# Fitting a nanobody to an SMc04008-like protein

How can a binder satisfy a surface where oily side chains, opposite charges and exposed backbone lie close together? Burying nonpolar atoms generally pays, but polar groups stripped of water need new partners. That is the problem posed by this largely helical site on an SMc04008-like domain-containing protein from Erythrobacteraceae.

Target sequence: MDTNTDTLDQLPDDVAAAAFRRLVRHLQHRHDAQNIDLMGLSGFCRNCLADWILDAGFEGDKADARELIHGMPQNEWKATRQTPATDEQLARMKESVAKNRVE

Starting nanobody: QVQLQESGGGLVQPGGSLRLSCAASGRTHGILFNSWFRQAPGKEREFVATADLSIDETFYADSVQGRFTVSRDNAKNTVYLQMNSLKPEDTAVYYCAIERYLATGRSKVYWGQGTQVTVSS

Here is the predicted structure of the unmutated complex.
Amino acid sequence: MDTNTDTLDQLPDDVAAAAFRRLVRHLQHRHDAQNIDLMGLSGFCRNCLADWILDAGFEGDKADARELIHGMPQNEWKATRQTPATDEQLARMKESVAKNRVE
Amino acid sequence: QVQLQESGGGLVQPGGSLRLSCAASGRTHGILFNSWFRQAPGKEREFVATADLSIDETFYADSVQGRFTVSRDNAKNTVYLQMNSLKPEDTAVYYCAIERYLATGRSKVYWGQGTQVTVSS
Repeated sequence: MDTNTDTLDQLPDDVAAAAFRRLVRHLQHRHDAQNIDLMGLSGFCRNCLADWILDAGFEGDKADARELIHGMPQNEWKATRQTPATDEQLARMKESVAKNRVE
Repeated sequence: QVQLQESGGGLVQPGGSLRLSCAASGRTHGILFNSWFRQAPGKEREFVATADLSIDETFYADSVQGRFTVSRDNAKNTVYLQMNSLKPEDTAVYYCAIERYLATGRSKVYWGQGTQVTVSS
């Protein structure tokens, strides 16, 4: 018995890719879900997904990846969709991100 | 692995300015925070400033707000700390830190070796 096999590996690559694109399109549509709130809830956000595709081998630069994930250039997103973070949002993000740490 | 190299420290008179640099090399995708901390002799390491890449904002300790500016050159994977209107109280070893996502979905904090800043009257 191989107890080290990750059961997530059961997803064929094309199925995983389709699901990922569905996730990204959903997040593009939900402009009301601020990156700071996603960070506070789950420890990751749209910018994290952009970094993850770069880490996986996406051949654009950071701005290209962020534009792909957001569905618009990052400067436009910041100007038209992103609201300034409150102290409460920042505190929740810091608590949440700390849960990601290996240590 | 990520390696961080700080530079730009030195001796400066009160009211002067310095610009610190921190260059990251190795696996540099997935950086969440680029931060500066400092430690004066006999004191604990304290937060100075951060560039929060998850929301594209910058934050500062109250003691440096308005005098220090953090910025980042993404193409060079380098974060800067522009320190203006320096005071003797700013004397410390300044450390660069990054927090970076790992492939597992967890994260890790990496530290530089530090650069000395001395503000003397």

All structures here, and all verdicts on whether binding rises, falls or holds, come from computation rather than measurement. Numbering runs sequentially along each chain, not by an antibody scheme. Each round replaces binder residues in the incumbent, the best design so far.

## Round 1: L53G, G105N, R106G

Q: In CDR2, L53 makes a backbone hydrogen bond to target R66. In CDR3, G105 grazes target N100, while R106 bonds to the backbone of target N100 and R101. What do L53G, G105N and R106G do?

A: Predicted binding is essentially unchanged, and the incumbent stays. G106 loses the arginine's bonds and N105 brushes target V102, while G53 adds a backbone bond to target N47. Gains and losses may cancel.

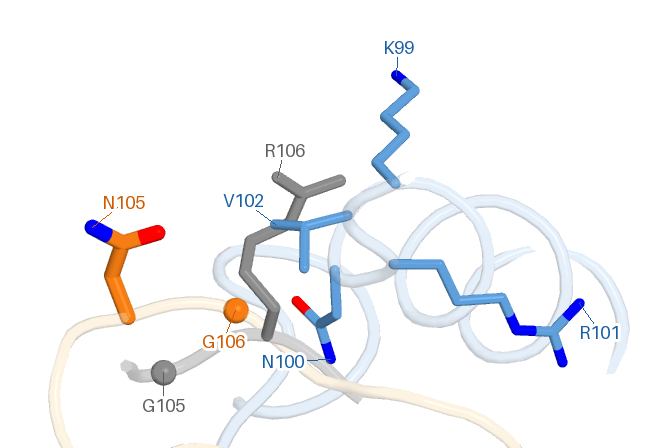
R106G and G105N beside target N100, R101 and V102, with old side chains gray, new ones orange and target residues blue. Each close-up shows one of several predicted models, with close polar atoms joined by dashes; the text goes by what most predictions agree on, which may be fewer bonds.

## Round 2: Y101F, S107P

Q: In CDR3, Y101 lies against target F44, C48 and W52 and hydrogen-bonds to target G43 and N100. S107 pairs backbone to backbone with target N100 and V102. How do Y101F and S107P fare?

A: The calculation strongly disfavors them and finds no reliable binding geometry, so both are dropped. Proline lacks a backbone NH and may disrupt the pairing, though neither replacement is isolated.

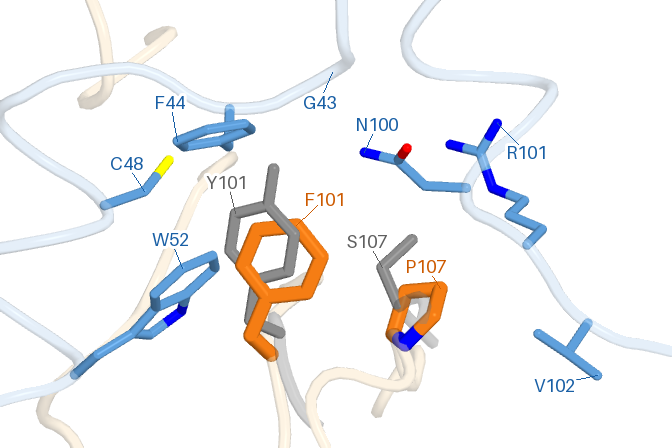
Y101F and S107P with target F44, W52, N100 and V102.

## Round 3: Y101M

Q: What if Y101M exchanges that same tyrosine, with its ring contacts and hydrogen bonds, for a flexible thioether?

A: Predicted binding is improved, giving a new incumbent. M101 rests against target C48 and W52 without either hydrogen bond. An adaptable nonpolar chain may fit this patch better than a rigid ring.

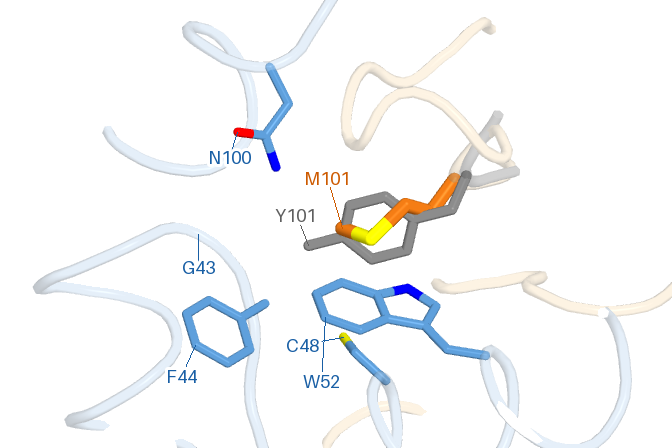
Y101M among target G43, F44, C48, W52 and N100.

## Round 4: G105N

Q: Binder G105 only skims target N100. What does G105N do alone?

A: It leaves predicted binding about level and is not kept. N105 merely brushes target W52 and N100. Elsewhere, binder H29 gains a hydrogen bond to target D55 while M101 loses target C48, perhaps an even trade.

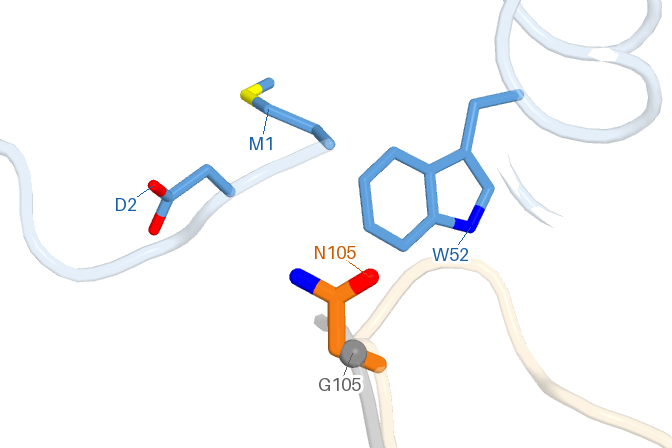
G105N with target M1, D2 and W52.

## Round 5: H29Y

Q: H29 in CDR1 leans on target L54. Does the larger ring of H29Y matter?

A: The calculation shows no real preference, so histidine stays. Y29 touches target D55 as well as L54, but the added contact apparently earns little.

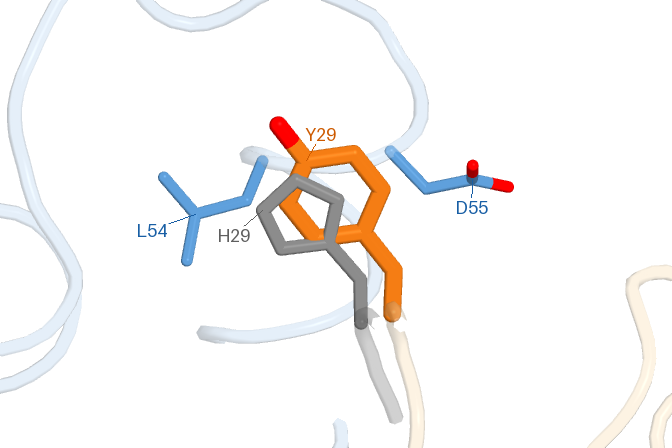
H29Y beside target L54 and D55.

## Round 6: G30T, R106Y, S107N

Q: G30 in CDR1 scarcely reaches target D51, while R106 and S107 bond to the target backbone from N100 to V102. What follows from G30T, R106Y and S107N?

A: The trio is predicted to stabilize the complex and is carried forward. T30 meets target D51 and D55. N107 keeps the backbone pairing and nestles against target N100 and R101, while Y106 retains packing but loses its hydrogen bonds. The added contacts plausibly outweigh that loss.

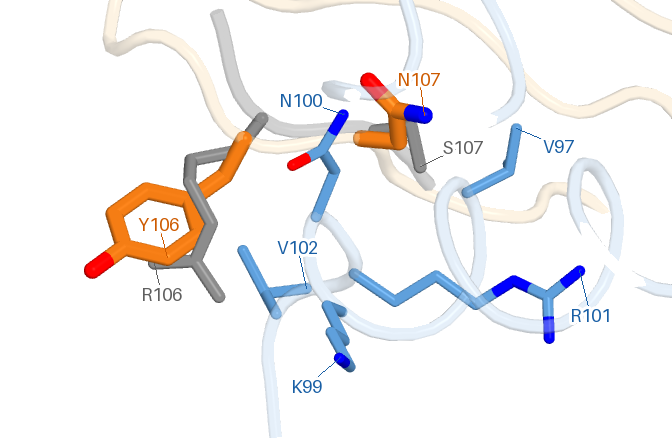
S107N and R106Y along target N100, R101 and V102.

## Round 7: Y106R, V109I

Q: Y106 lies on target N100 and V102, and V109, also in CDR3, grazes target R101. What about Y106R with V109I?

A: This pair is predicted to boost binding and joins the incumbent. R106 regains its bonds to the backbone of target N100 and R101, and the larger I109 settles against R101. Either or both could be responsible.

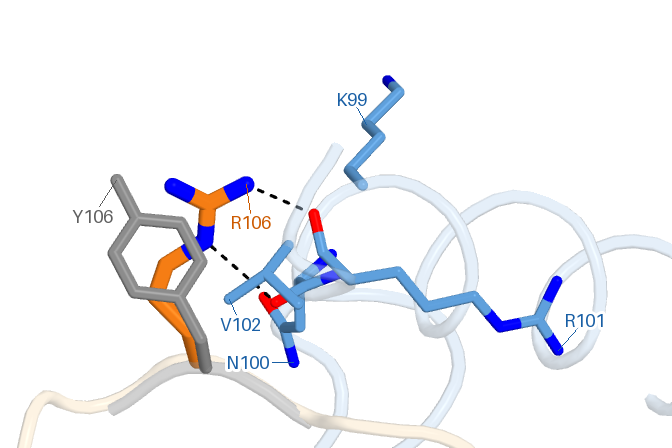
Y106R near target K99, N100, R101 and V102.

## Round 8: T30G

Q: T30 contacts target D51 and D55. What happens when T30G removes its side chain?

A: Predicted binding is reduced, so threonine remains. G30 keeps only a glancing contact with target D51. This single replacement isolates threonine's contribution, which probably comes from packing or from restraining the loop.

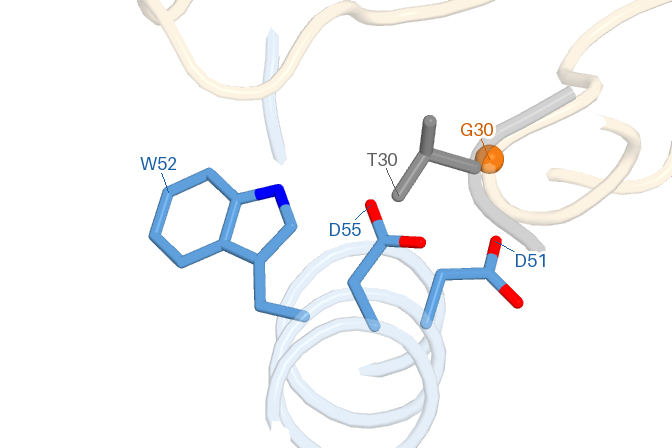
T30G beside target D51, W52 and D55.

## Round 9: E99Y

Q: E99 in CDR3 forms a salt bridge with target R101. How does E99Y compare?

A: It is predicted to diminish binding sharply and is discarded. Y99 touches target V97 and R101 and bonds to the V97 backbone, but the salt bridge disappears, as does binder N107's packing against R101. The new contacts seem a poor substitute for charge pairing.

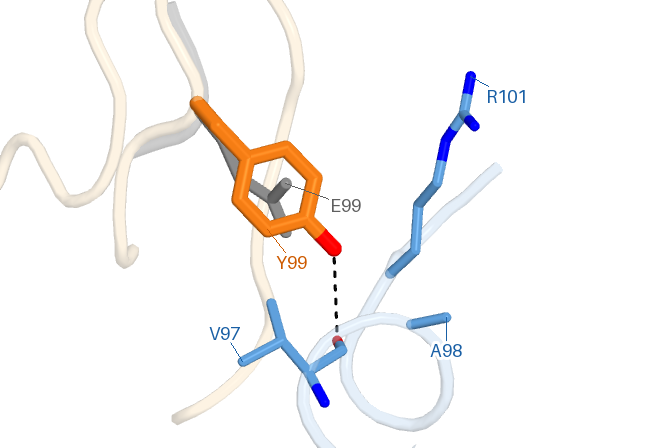
E99Y with target V97, A98 and R101.

## Round 10: H29Y, I55V

Q: H29 now touches target L54 and D55. I55 in CDR2 sits against target N35 and I36, its backbone bonded to target Q82. What do H29Y and I55V bring?

A: The calculation disfavors them, and the incumbent holds. Both positions keep their partners, so the contacts do not explain it. Since H29Y was neutral earlier, suspicion falls on valine's smaller size.

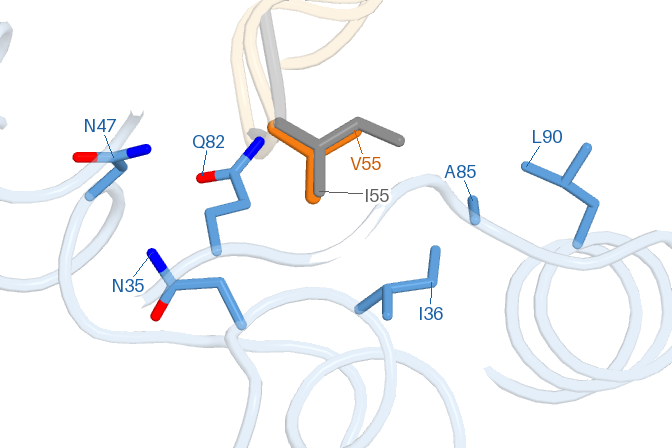
I55V among target N35, I36 and Q82.

## Round 11: K108R

Q: K108 in CDR3 rests on target V102. Does K108R, which preserves the charge, make a difference?

A: Predicted binding is effectively unchanged, and lysine is retained. R108 hardly reaches target V102, suggesting that this contact matters little.

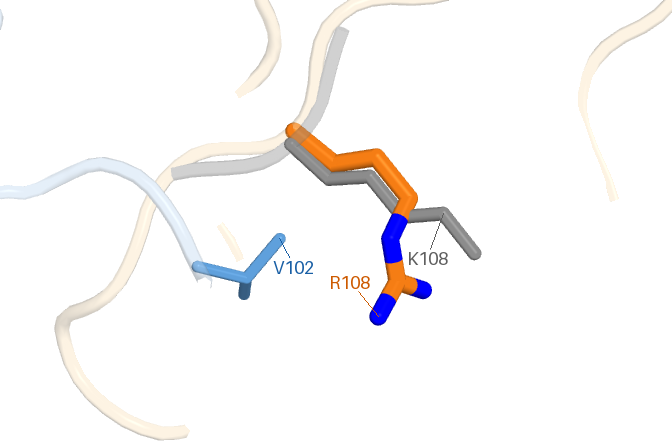
K108R next to target V102.

## Round 12: D56H, L102F

Q: D56 in CDR2 forms salt bridges with target R66 and K78, while L102 in CDR3 skims target V102. What comes of D56H and L102F?

A: Predicted binding is greatly reduced, with no dependable model of the complex, and neither is kept. Removing the negative charge between two positive groups is a likely cause, although the phenylalanine may contribute.

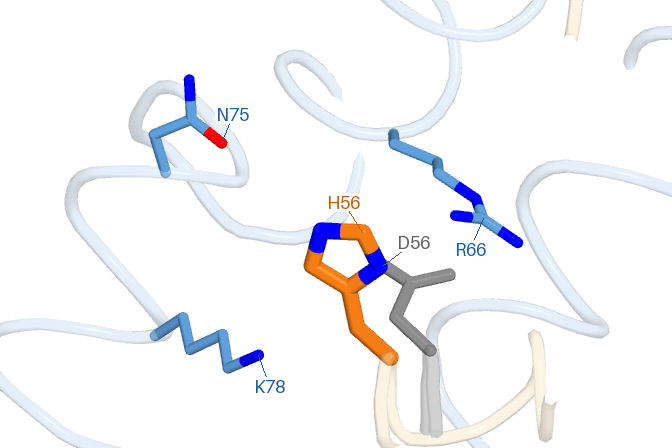
D56H with target R66, N75 and K78.

## Round 13: A103R

Q: A103 in CDR3 has no consistent target partner. What does the long, positive side chain of A103R do?

A: The calculation rates it about equal, so alanine stays. R103 forms a salt bridge with target D55 and bonds to its backbone. The cost of desolvating and immobilizing arginine may consume the gain.

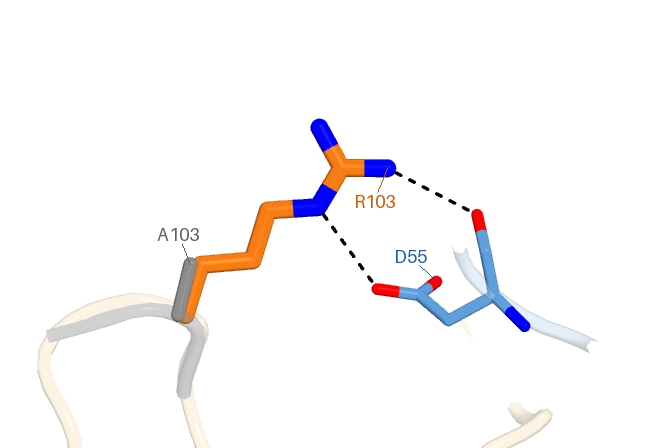
A103R beside target D55.

## Round 14: I55V, A103R, N107T

Q: I55 touches target N35 and I36, A103 lacks a partner, and N107 lies against target N100 and R101. How do I55V, A103R and N107T combine?

A: They are predicted to destabilize the complex and are set aside. V55 keeps its partners and R103 again bridges to target D55, but T107 loses target R101, and M101 loses target C48. With A103R neutral alone, the other two are likelier causes.

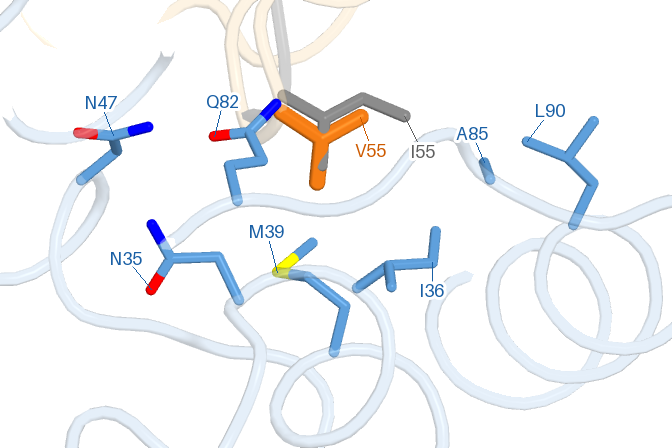
I55V with target N35, I36, M39 and Q82.

## Round 15: T30K, I55Q, G105F

Q: T30 meets target D51 and D55, I55 meets target N35 and I36, and G105 brushes target N100. Where do T30K, I55Q and G105F lead?

A: Predicted binding falls steeply, and the incumbent stands. No trustworthy arrangement emerges, so contacts cannot assign the cause. Added bulk at binder positions 30 and 105, or polarity at 55, could be responsible.

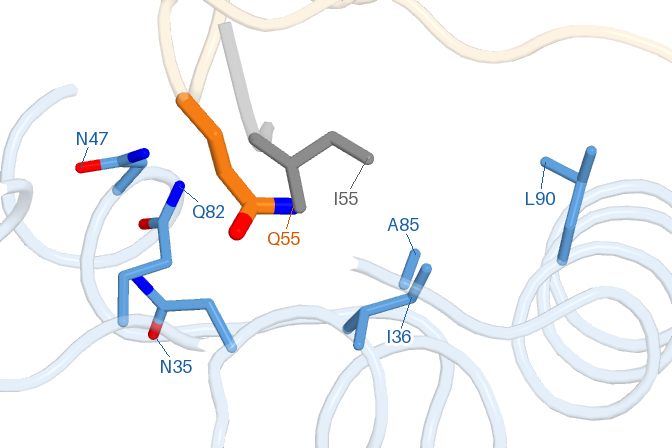
I55Q near target N35, I36 and Q82.

## Round 16: L53I, R106Y, N107S

Q: L53 bonds through its backbone to target R66, while R106 and N107 hold target N100 through V102. What is the effect of L53I, R106Y and N107S?

A: The set is heavily disfavored by the calculation and dropped. I53 keeps its bond, but Y106 loses both hydrogen bonds and S107 loses packing with target R101. Each of those two residues appeared in an earlier incumbent, so their combination, or isoleucine's branching, may be the trouble.

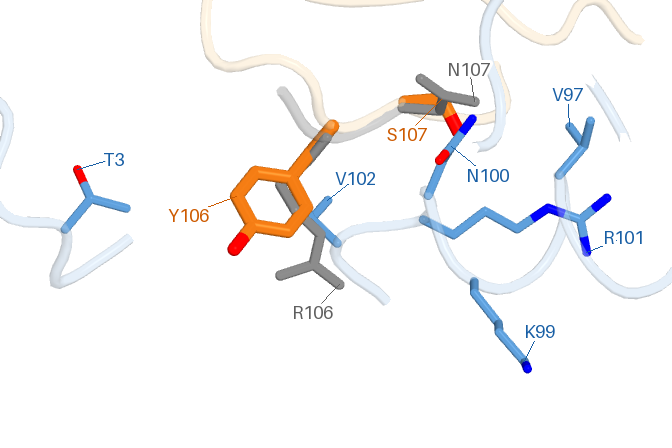
N107S and R106Y beside target N100, R101 and V102.

## Round 17: S54V, I55T, R106S

Q: S54 in CDR2 contacts target M39 and N47, I55 contacts target N35, I36 and Q82, and R106 bonds to target N100 and R101. How do S54V, I55T and R106S perform?

A: They are predicted to destabilize the complex severely and are not adopted. V54 gains target M93, but T55 retains only target I36, and S106 only target V102. Thinning contacts in two loops at once probably outweighs the gain.

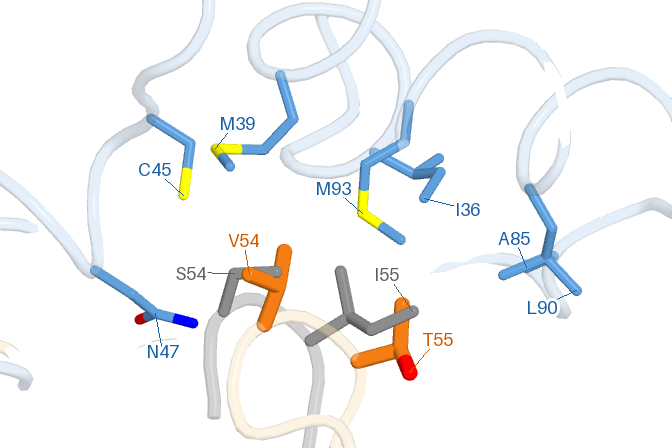
S54V and I55T among target I36, M39, N47 and M93.

## The resulting nanobody: G30T, Y101M, S107N, V109I

The best design overall comes from round 7, and its predicted binding is greatly improved over the start.

Final sequence: QVQLQESGGGLVQPGGSLRLSCAASGRTHTILFNSWFRQAPGKEREFVATADLSIDETFYADSVQGRFTVSRDNAKNTVYLQMNSLKPEDTAVYYCAIERMLATGRNKIYWGQGTQVTVSS

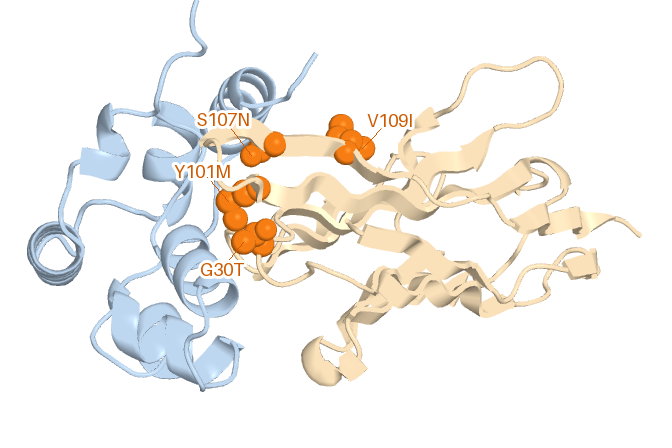
The whole final complex, with the target pale blue, the binder pale orange and side chains that differ from the start as orange spheres.

## What this target wants from a binder

The predictions favor acidic side chains facing the target's positive charges: binder E99 against target R101 and, less cleanly tested, D56 against target R66 and K78. They prefer flexible, nonpolar methionine to tyrosine at binder position 101, beside target C48 and W52, and threonine to glycine at 30, beside target D51 and D55.

Evidence from combined replacements also supports isoleucine at binder position 55, against target N35 and I36. Along target N100 through V102, the favored arrangement combines hydrogen bonds from binder R106, backbone pairing from N107 and nonpolar packing from I109.

The calculations argue against removing those acids, putting proline into the paired backbone, or making position 55 smaller or more polar. The single replacements tried at binder positions 29, 103, 105 and 108 leave predicted binding about the same, so an extra contact, even a salt bridge, need not be a gain.